Reading a minibinder interface on a fructose-family PTS IIA protein

A histidine is the only strand residue in this site on the target, a PTS system IIA component (Fru family) from Bacillota. Around it lie an isoleucine-rich loop and helices bearing both hydrophobic and charged side chains.

Target sequence: MISRKLIFIRQSFQNRLAVIDFIAAMADKAGMLHDQQKFIATVLDREADISTSIGYGIAIPHGKTDAVKEAFIAYVNVKEAFEWDNITKDRVKAIFLIGVPEKHTNKLHLKAISEISKKLINNSFREELFRCQTEKEAFKLLNSINKKL

Starting binder, 73 residues: GKEEALEELLKGLESGKLKIVSVQIGDGKWVEYKVDLSDPDSAYDALYKVARLLFANEEEDSVTIRMEFEEDQ

The predicted pose of the binder on its target:
Amino acid sequence: MISRKLIFIRQSFQNRLAVIDFIAAMADKAGMLHDQQKFIATVLDREADISTSIGYGIAIPHGKTDAVKEAFIAYVNVKEAFEWDNITKDRVKAIFLIGVPEKHTNKLHLKAISEISKKLINNSFREELFRCQTEKEAFKLLNSINKKL
Amino acid sequence: GKEEALEELLKGLESGKLKIVSVQIGDGKWVEYKVDLSDPDSAYDALYKVARLLFANEEEDSVTIRMEFEEDQ
Repeated sequence: MISRKLIFIRQSFQNRLAVIDFIAAMADKAGMLHDQQKFIATVLDREADISTSIGYGIAIPHGKTDAVKEAFIAYVNVKEAFEWDNITKDRVKAIFLIGVPEKHTNKLHLKAISEISKKLINNSFREELFRCQTEKEAFKLLNSINKKL
Repeated sequence: GKEEALEELLKGLESGKLKIVSVQIGDGKWVEYKVDLSDPDSAYDALYKVARLLFANEEEDSVTIRMEFEEDQ
């Protein structure tokens, strides 16, 4: 689910919409989406229900929709933390965007969120990930999550 | 610890029968979350709520998780 082509390091974004728009465009270019705008809308609708910021500068937005062709996890880190949502005012610098096809019958989506959270609760792993300067370095760390999926 | 609590929560959510998850950080108060697995969004909400609680309490490694399930019927 995590691939190097959907890892983006040292980016800059002003807000949650900007980073979701960016990742959706990249996922579409990578052939992961049937409908880019529908995917974006699904992710934003979920964010309206409950913030996907989990702390330590991390957000895990997600969408399960028939607009997703192939399941993926994209990772973005940013040079400067930004405000994720207006209610919590949480600032984030690391974003995992999960896209899953509507027709999936397993609980892959829930497992992906859980496995990401389990890795990032570990301070050593989190700090090592945040120190990454390149997509290659980040992929080496994040690929351990793929083995659990 | 926290990783184990997340693992146990996932197993509970996957059972399809989880109704309540309760979490205690250290010797603090229990925090209780109701779950309605007839709504698939409820499972995601529970996972995010528990994850946020665990992440908010960085300095405390001691975590107890307790789950209540529907009866086998």

The binder's first helix lies along target residues Lys107 to Ile121. Its second meets that histidine, His62, and the target loop from Ile50 to Ile60. All structures and effects on binding here are computed, not measured. Each mutant is compared with the baseline, the best design so far.

1. If lysine 49 to aspartate and arginine 52 to leucine are tested together, they are predicted to come out far behind the baseline. Both sit on the second helix. Asp49 loses contact with target Ile50, while Leu52 still touches target Ile54 but cannot hydrogen-bond to the Ser53 backbone. Either loss could be responsible.

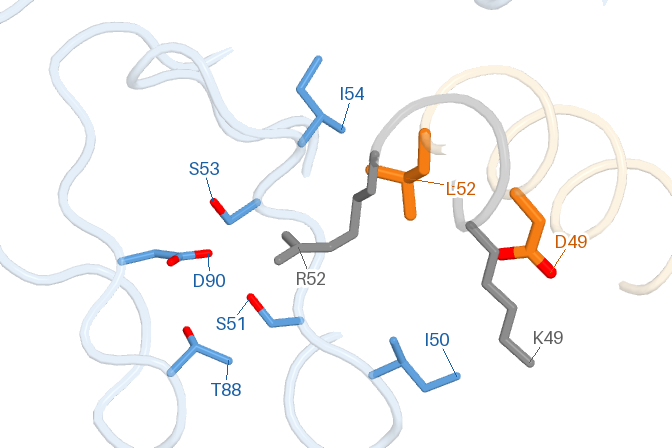
Lysine 49 to aspartate and arginine 52 to leucine (old side chains gray, new orange), with target Ile50, Ser53 and Ile54 in blue. Only one of the repeated predictions is pictured each time, with dashes for its possible hydrogen bonds; the text goes by what most predictions agree on, which may be fewer bonds.

2. Arginine 52 to lysine is expected to leave affinity about the same. Lysine keeps the contact with target Ile54 and bonds to the backbone of Ser51 in place of Ser53, so either long, positive donor seems to suit this loop. The baseline stays.

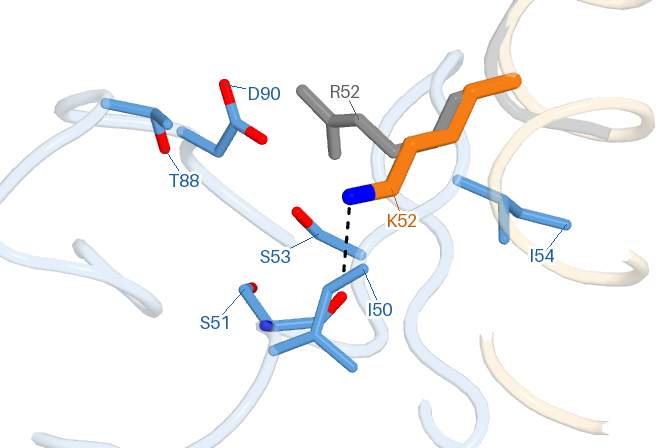
Arginine 52 to lysine beside target Ser51, Ser53 and Ile54.

3. From what the model says, glutamate 3 to leucine likely diminishes binding. On the first helix, the glutamate only grazes target Lys118, Ile121 and Asn122, whereas leucine rests against Lys118. These contacts don't explain the decline.

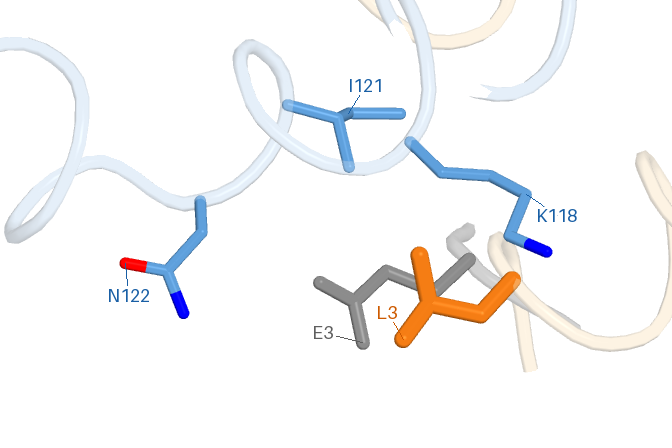
Glutamate 3 to leucine near target Lys118, Ile121 and Asn122.

4. Given tyrosine 44 to lysine, the binder is predicted to bind about as well. Lysine retains contact with target His62, His109 and Leu110, reaches Ile113 and hydrogen-bonds to His62. Its positive charge near target Arg46 may cancel those gains. The edit isn't kept.

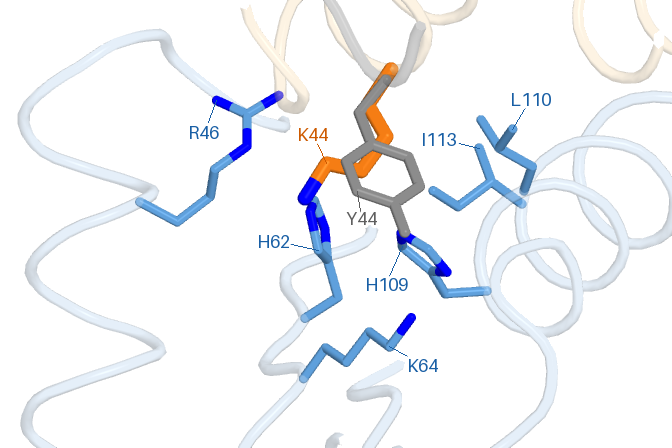
Tyrosine 44 to lysine among target Arg46, His62 and His109.

5. Bottom line on leucine 6 to methionine with tyrosine 48 to lysine: poorer predicted binding. Binder position 6 trades target Ser117 and Lys118 for Ile121. Lys48 bonds to the target Ser51 backbone but gives up Thr52, Ile60, His62 and Ile113. Losing such a well-surrounded ring looks costly, though neither edit is isolated.

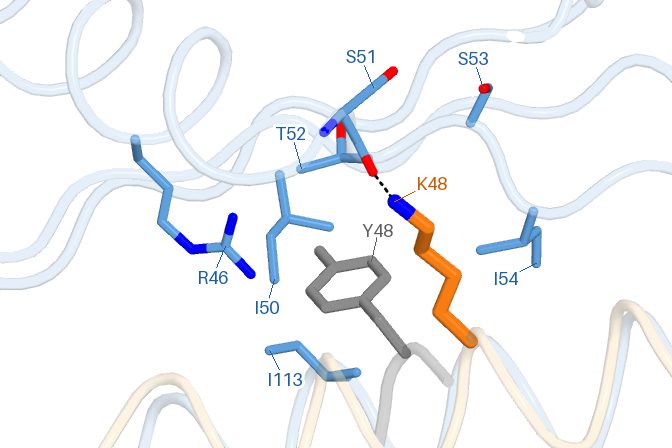
Tyrosine 48 to lysine with target Ser51, Thr52, Ile54 and Ile113.

6. If glutamate 7 to tyrosine is tested, the prediction puts it far behind the baseline. The glutamate forms a salt bridge with target Lys118, despite lying near Glu115. That charge pair may help seat the first helix, but the mutant cannot be placed reliably, so its contacts are unknown.

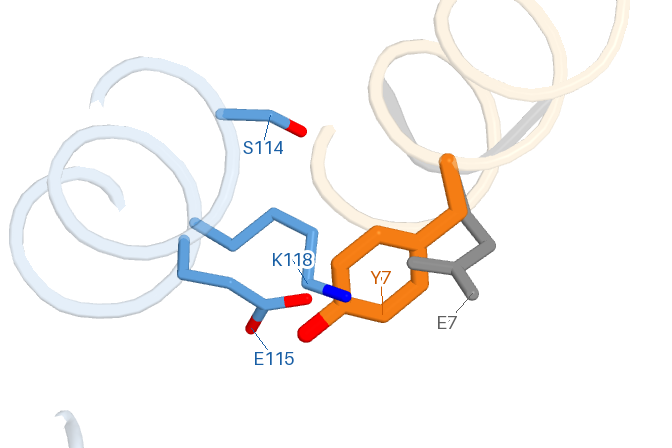
Glutamate 7 to tyrosine, laid onto the earlier design's pose, with target Glu115 and Lys118.

7. Aspartate 45 to asparagine is expected to raise affinity. A salt bridge to target Arg46 gives way to hydrogen bonds with both Arg46 and Asp49, and contact with Ile50 remains. An amide both donates and accepts hydrogen bonds, which probably suits these oppositely charged neighbours. This mutant becomes the baseline.

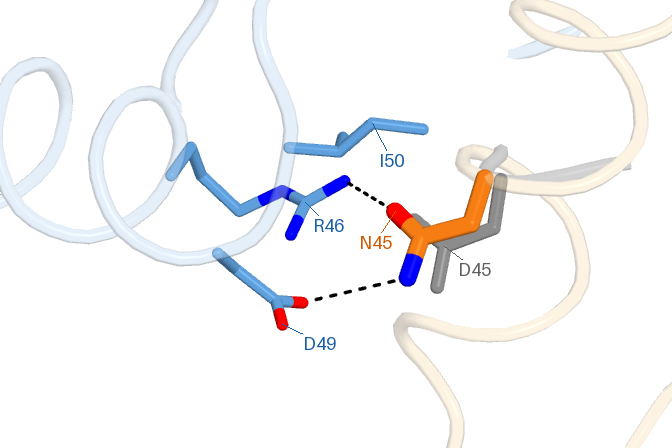
Aspartate 45 to asparagine facing target Arg46, Asp49 and Ile50.

8. According to the model, lysine 49 to glycine likely weakens binding. Glycine has no side chain to lay against target Ile50, and binder Asn45 loses its bond to target Asp49. Aspartate at this position also misses Ile50, suggesting that lysine's long hydrocarbon stem is useful.

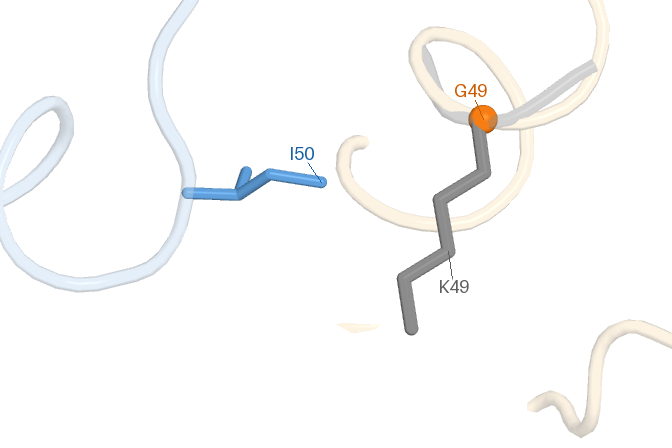
Lysine 49 to glycine next to target Ile50.

9. With glutamate 14 to tyrosine and arginine 52 to tyrosine, the binder is predicted to bind far worse. In the baseline, Glu14 touches target Lys107, while Arg52 bonds to the target Ser53 backbone, contacts Ile54 and Thr88, and pairs with Asp90. The mutant's placement is too uncertain to show what replaces these contacts.

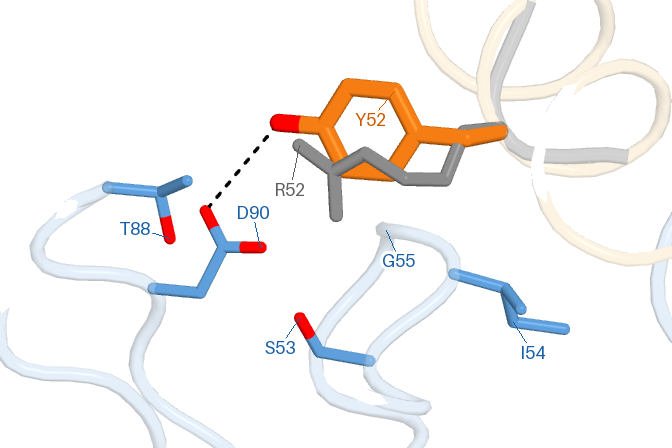
Arginine 52 to tyrosine with target Ser53, Ile54 and Asp90.

10. Bottom line on alanine 43 to valine with phenylalanine 55 to leucine: weaker modelled binding. Valine makes fuller contact with target Leu110. Leu55 keeps target Ile54 and Ile121 but loses Tyr56, Ser117 and Leu120. The smaller side chain may underfill this largely hydrophobic patch, although valine could share the blame.

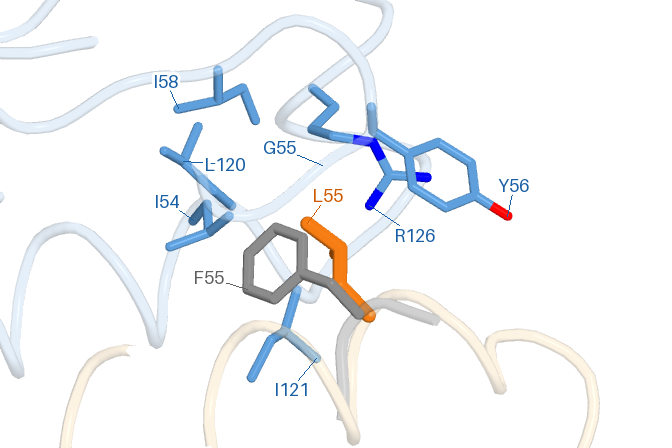
Phenylalanine 55 to leucine among target Ile54, Tyr56, Leu120 and Ile121.

11. If glutamate 58 to tryptophan is tested, it is expected to trail the baseline. At this binder loop position, both residues touch and hydrogen-bond to target Tyr56, but only glutamate forms a salt bridge with Arg126. The missing charge may explain the drop, along with binder Phe55 losing target Ser117.

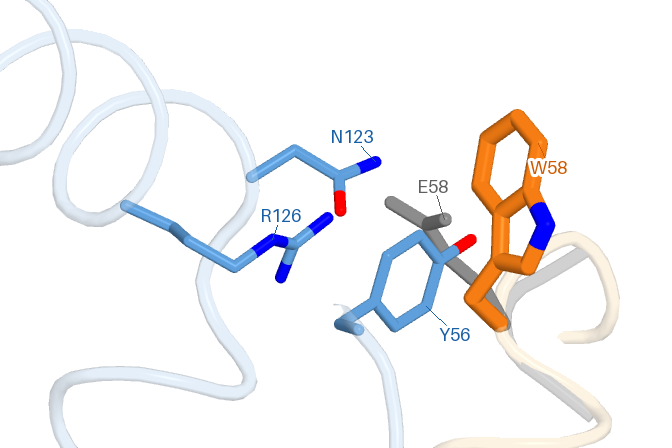
Glutamate 58 to tryptophan near target Tyr56 and Arg126.

12. Glutamate 3 to aspartate plus arginine 52 to tyrosine is expected to lower affinity sharply. Binder position 3 stays at the fringe. Tyr52 touches target Ser53 and Ile54, but loses the backbone bond and replaces the Asp90 salt bridge with a hydrogen bond. Tyrosine is the likelier cause, given mutant 9, but it isn't isolated.

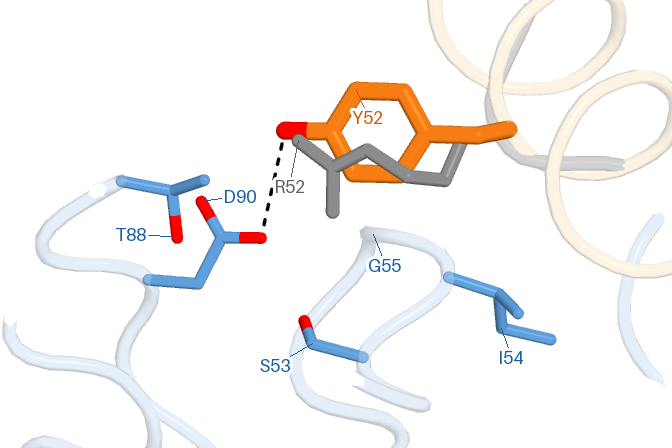
Arginine 52 to tyrosine beside target Ser53, Ile54, Thr88 and Asp90.

13. From what the model says, lysine 2 to isoleucine likely diminishes binding greatly. Lysine lies against target Ile121, while isoleucine finds no lasting partner. Reach may matter more than hydrophobicity here, though this contact hardly explains so large a drop.

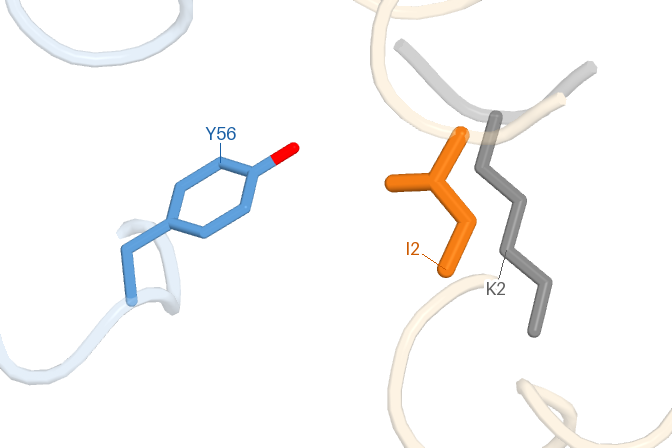
Lysine 2 to isoleucine, with the old binder laid onto the new pose, and target Tyr56.

14. Given aspartate 41 to histidine and arginine 52 to lysine, the binder is predicted to bind better. His41 swaps a salt bridge to target Arg46 for a hydrogen bond and removes a negative charge near Asp49. Lys52 moves its backbone bond to target Ser51 and gives up Thr88 and Asp90. Lysine alone makes little difference in mutant 2, which points to histidine, but that comparison uses an earlier baseline. Both edits are carried forward.

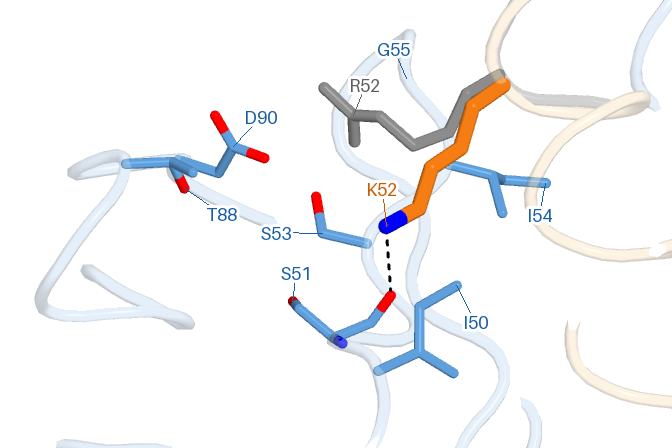
Arginine 52 to lysine with target Ser51, Ser53, Ile54 and Asp90.

15. Bottom line on glutamate 14 to aspartate: poorer predicted binding. Both acids touch target Lys107 from the first helix. Aspartate is shorter, but the contacts offer no clear explanation.

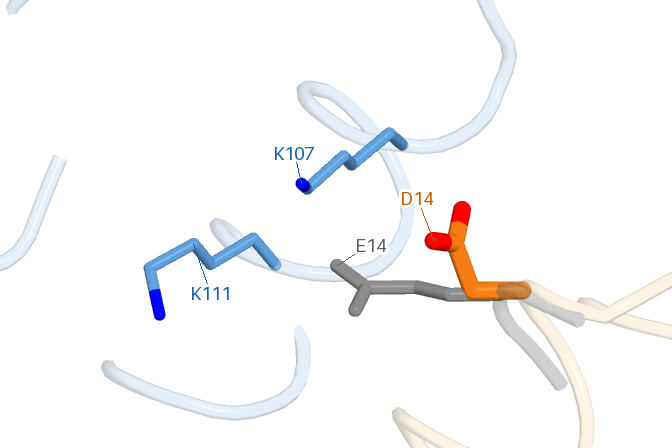
Glutamate 14 to aspartate near target Lys107 and Lys111.

16. If tyrosine 44 to serine is tested, it is predicted to come out ahead of the baseline. Serine gives up target His62, Asn106, His109 and Leu110 and hydrogen-bonds to Arg46. Meanwhile, binder Tyr48 trades target Ile54 for Ile50 and gains a bond to His62, so a smaller neighbour may let that ring settle better. The edit is kept.

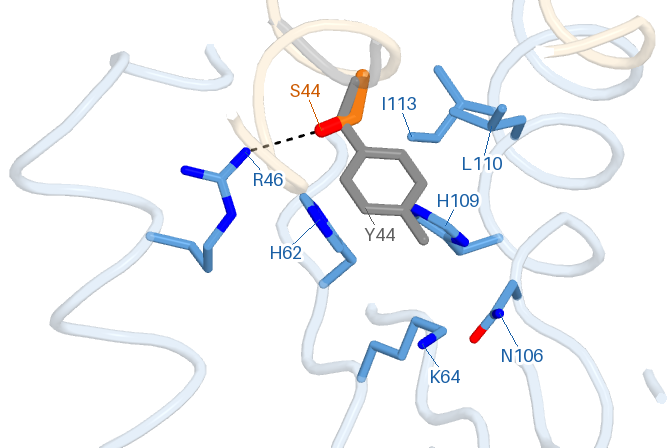
Tyrosine 44 to serine among target Arg46, His62, His109 and Leu110.

17. Leucine 6 to glycine is expected to lower affinity. Leucine sits against target Ser117 and Lys118, whereas glycine just brushes Ser114. Lost packing and a more flexible first helix are both plausible causes.

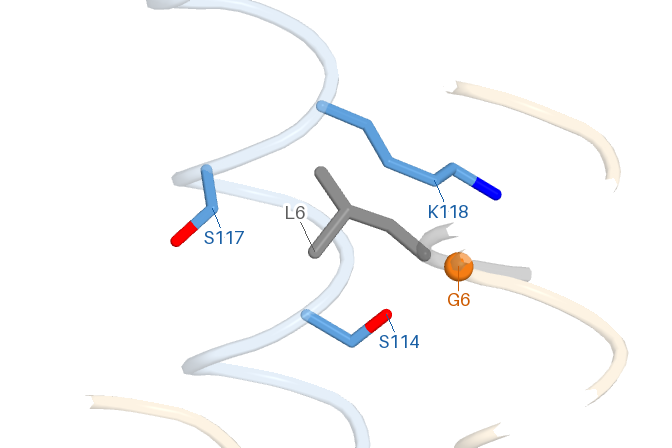
Leucine 6 to glycine beside target Ser114, Ser117 and Lys118.

The best design is mutant 16, which combines aspartate 41 to histidine, tyrosine 44 to serine, aspartate 45 to asparagine and arginine 52 to lysine. It is predicted to bind far better than the start, and its interface is modelled with confidence.

Final sequence: GKEEALEELLKGLESGKLKIVSVQIGDGKWVEYKVDLSDPHSASNALYKVAKLLFANEEEDSVTIRMEFEEDQ

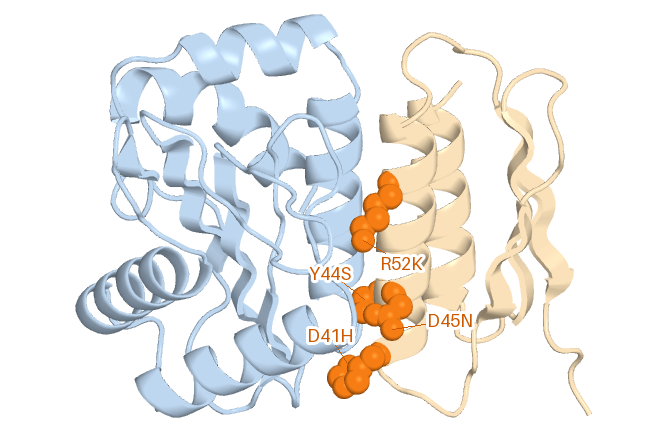
The whole final complex, with the target pale blue, the binder pale orange and side chains that differ from the start as orange spheres.

Overall, the predictions favor a hydrophobic centre: binder Leu6, Leu10 and Leu47 against the target helix, the binder's Tyr48 ring beside target Ile60 and His62, and its Phe55 spanning target Ile54, Tyr56, Leu120 and Ile121. Facing target Arg46 and Asp49, they favor largely uncharged hydrogen-bonding side chains, as in binder His41, Ser44 and Asn45, over the starting acids and tyrosine.

Around that centre, they favor reach and well-placed charge: lysine at binder positions 2 and 49, glutamate at 7, 14 and 58, and lysine or arginine at 52 to bond to the target loop's backbone. They argue against glycine at helical contacts, against replacing salt-bridging glutamates with aromatics and, on the weaker evidence of paired edits, against removing the rings at 48 and 55 or putting leucine or tyrosine at 52.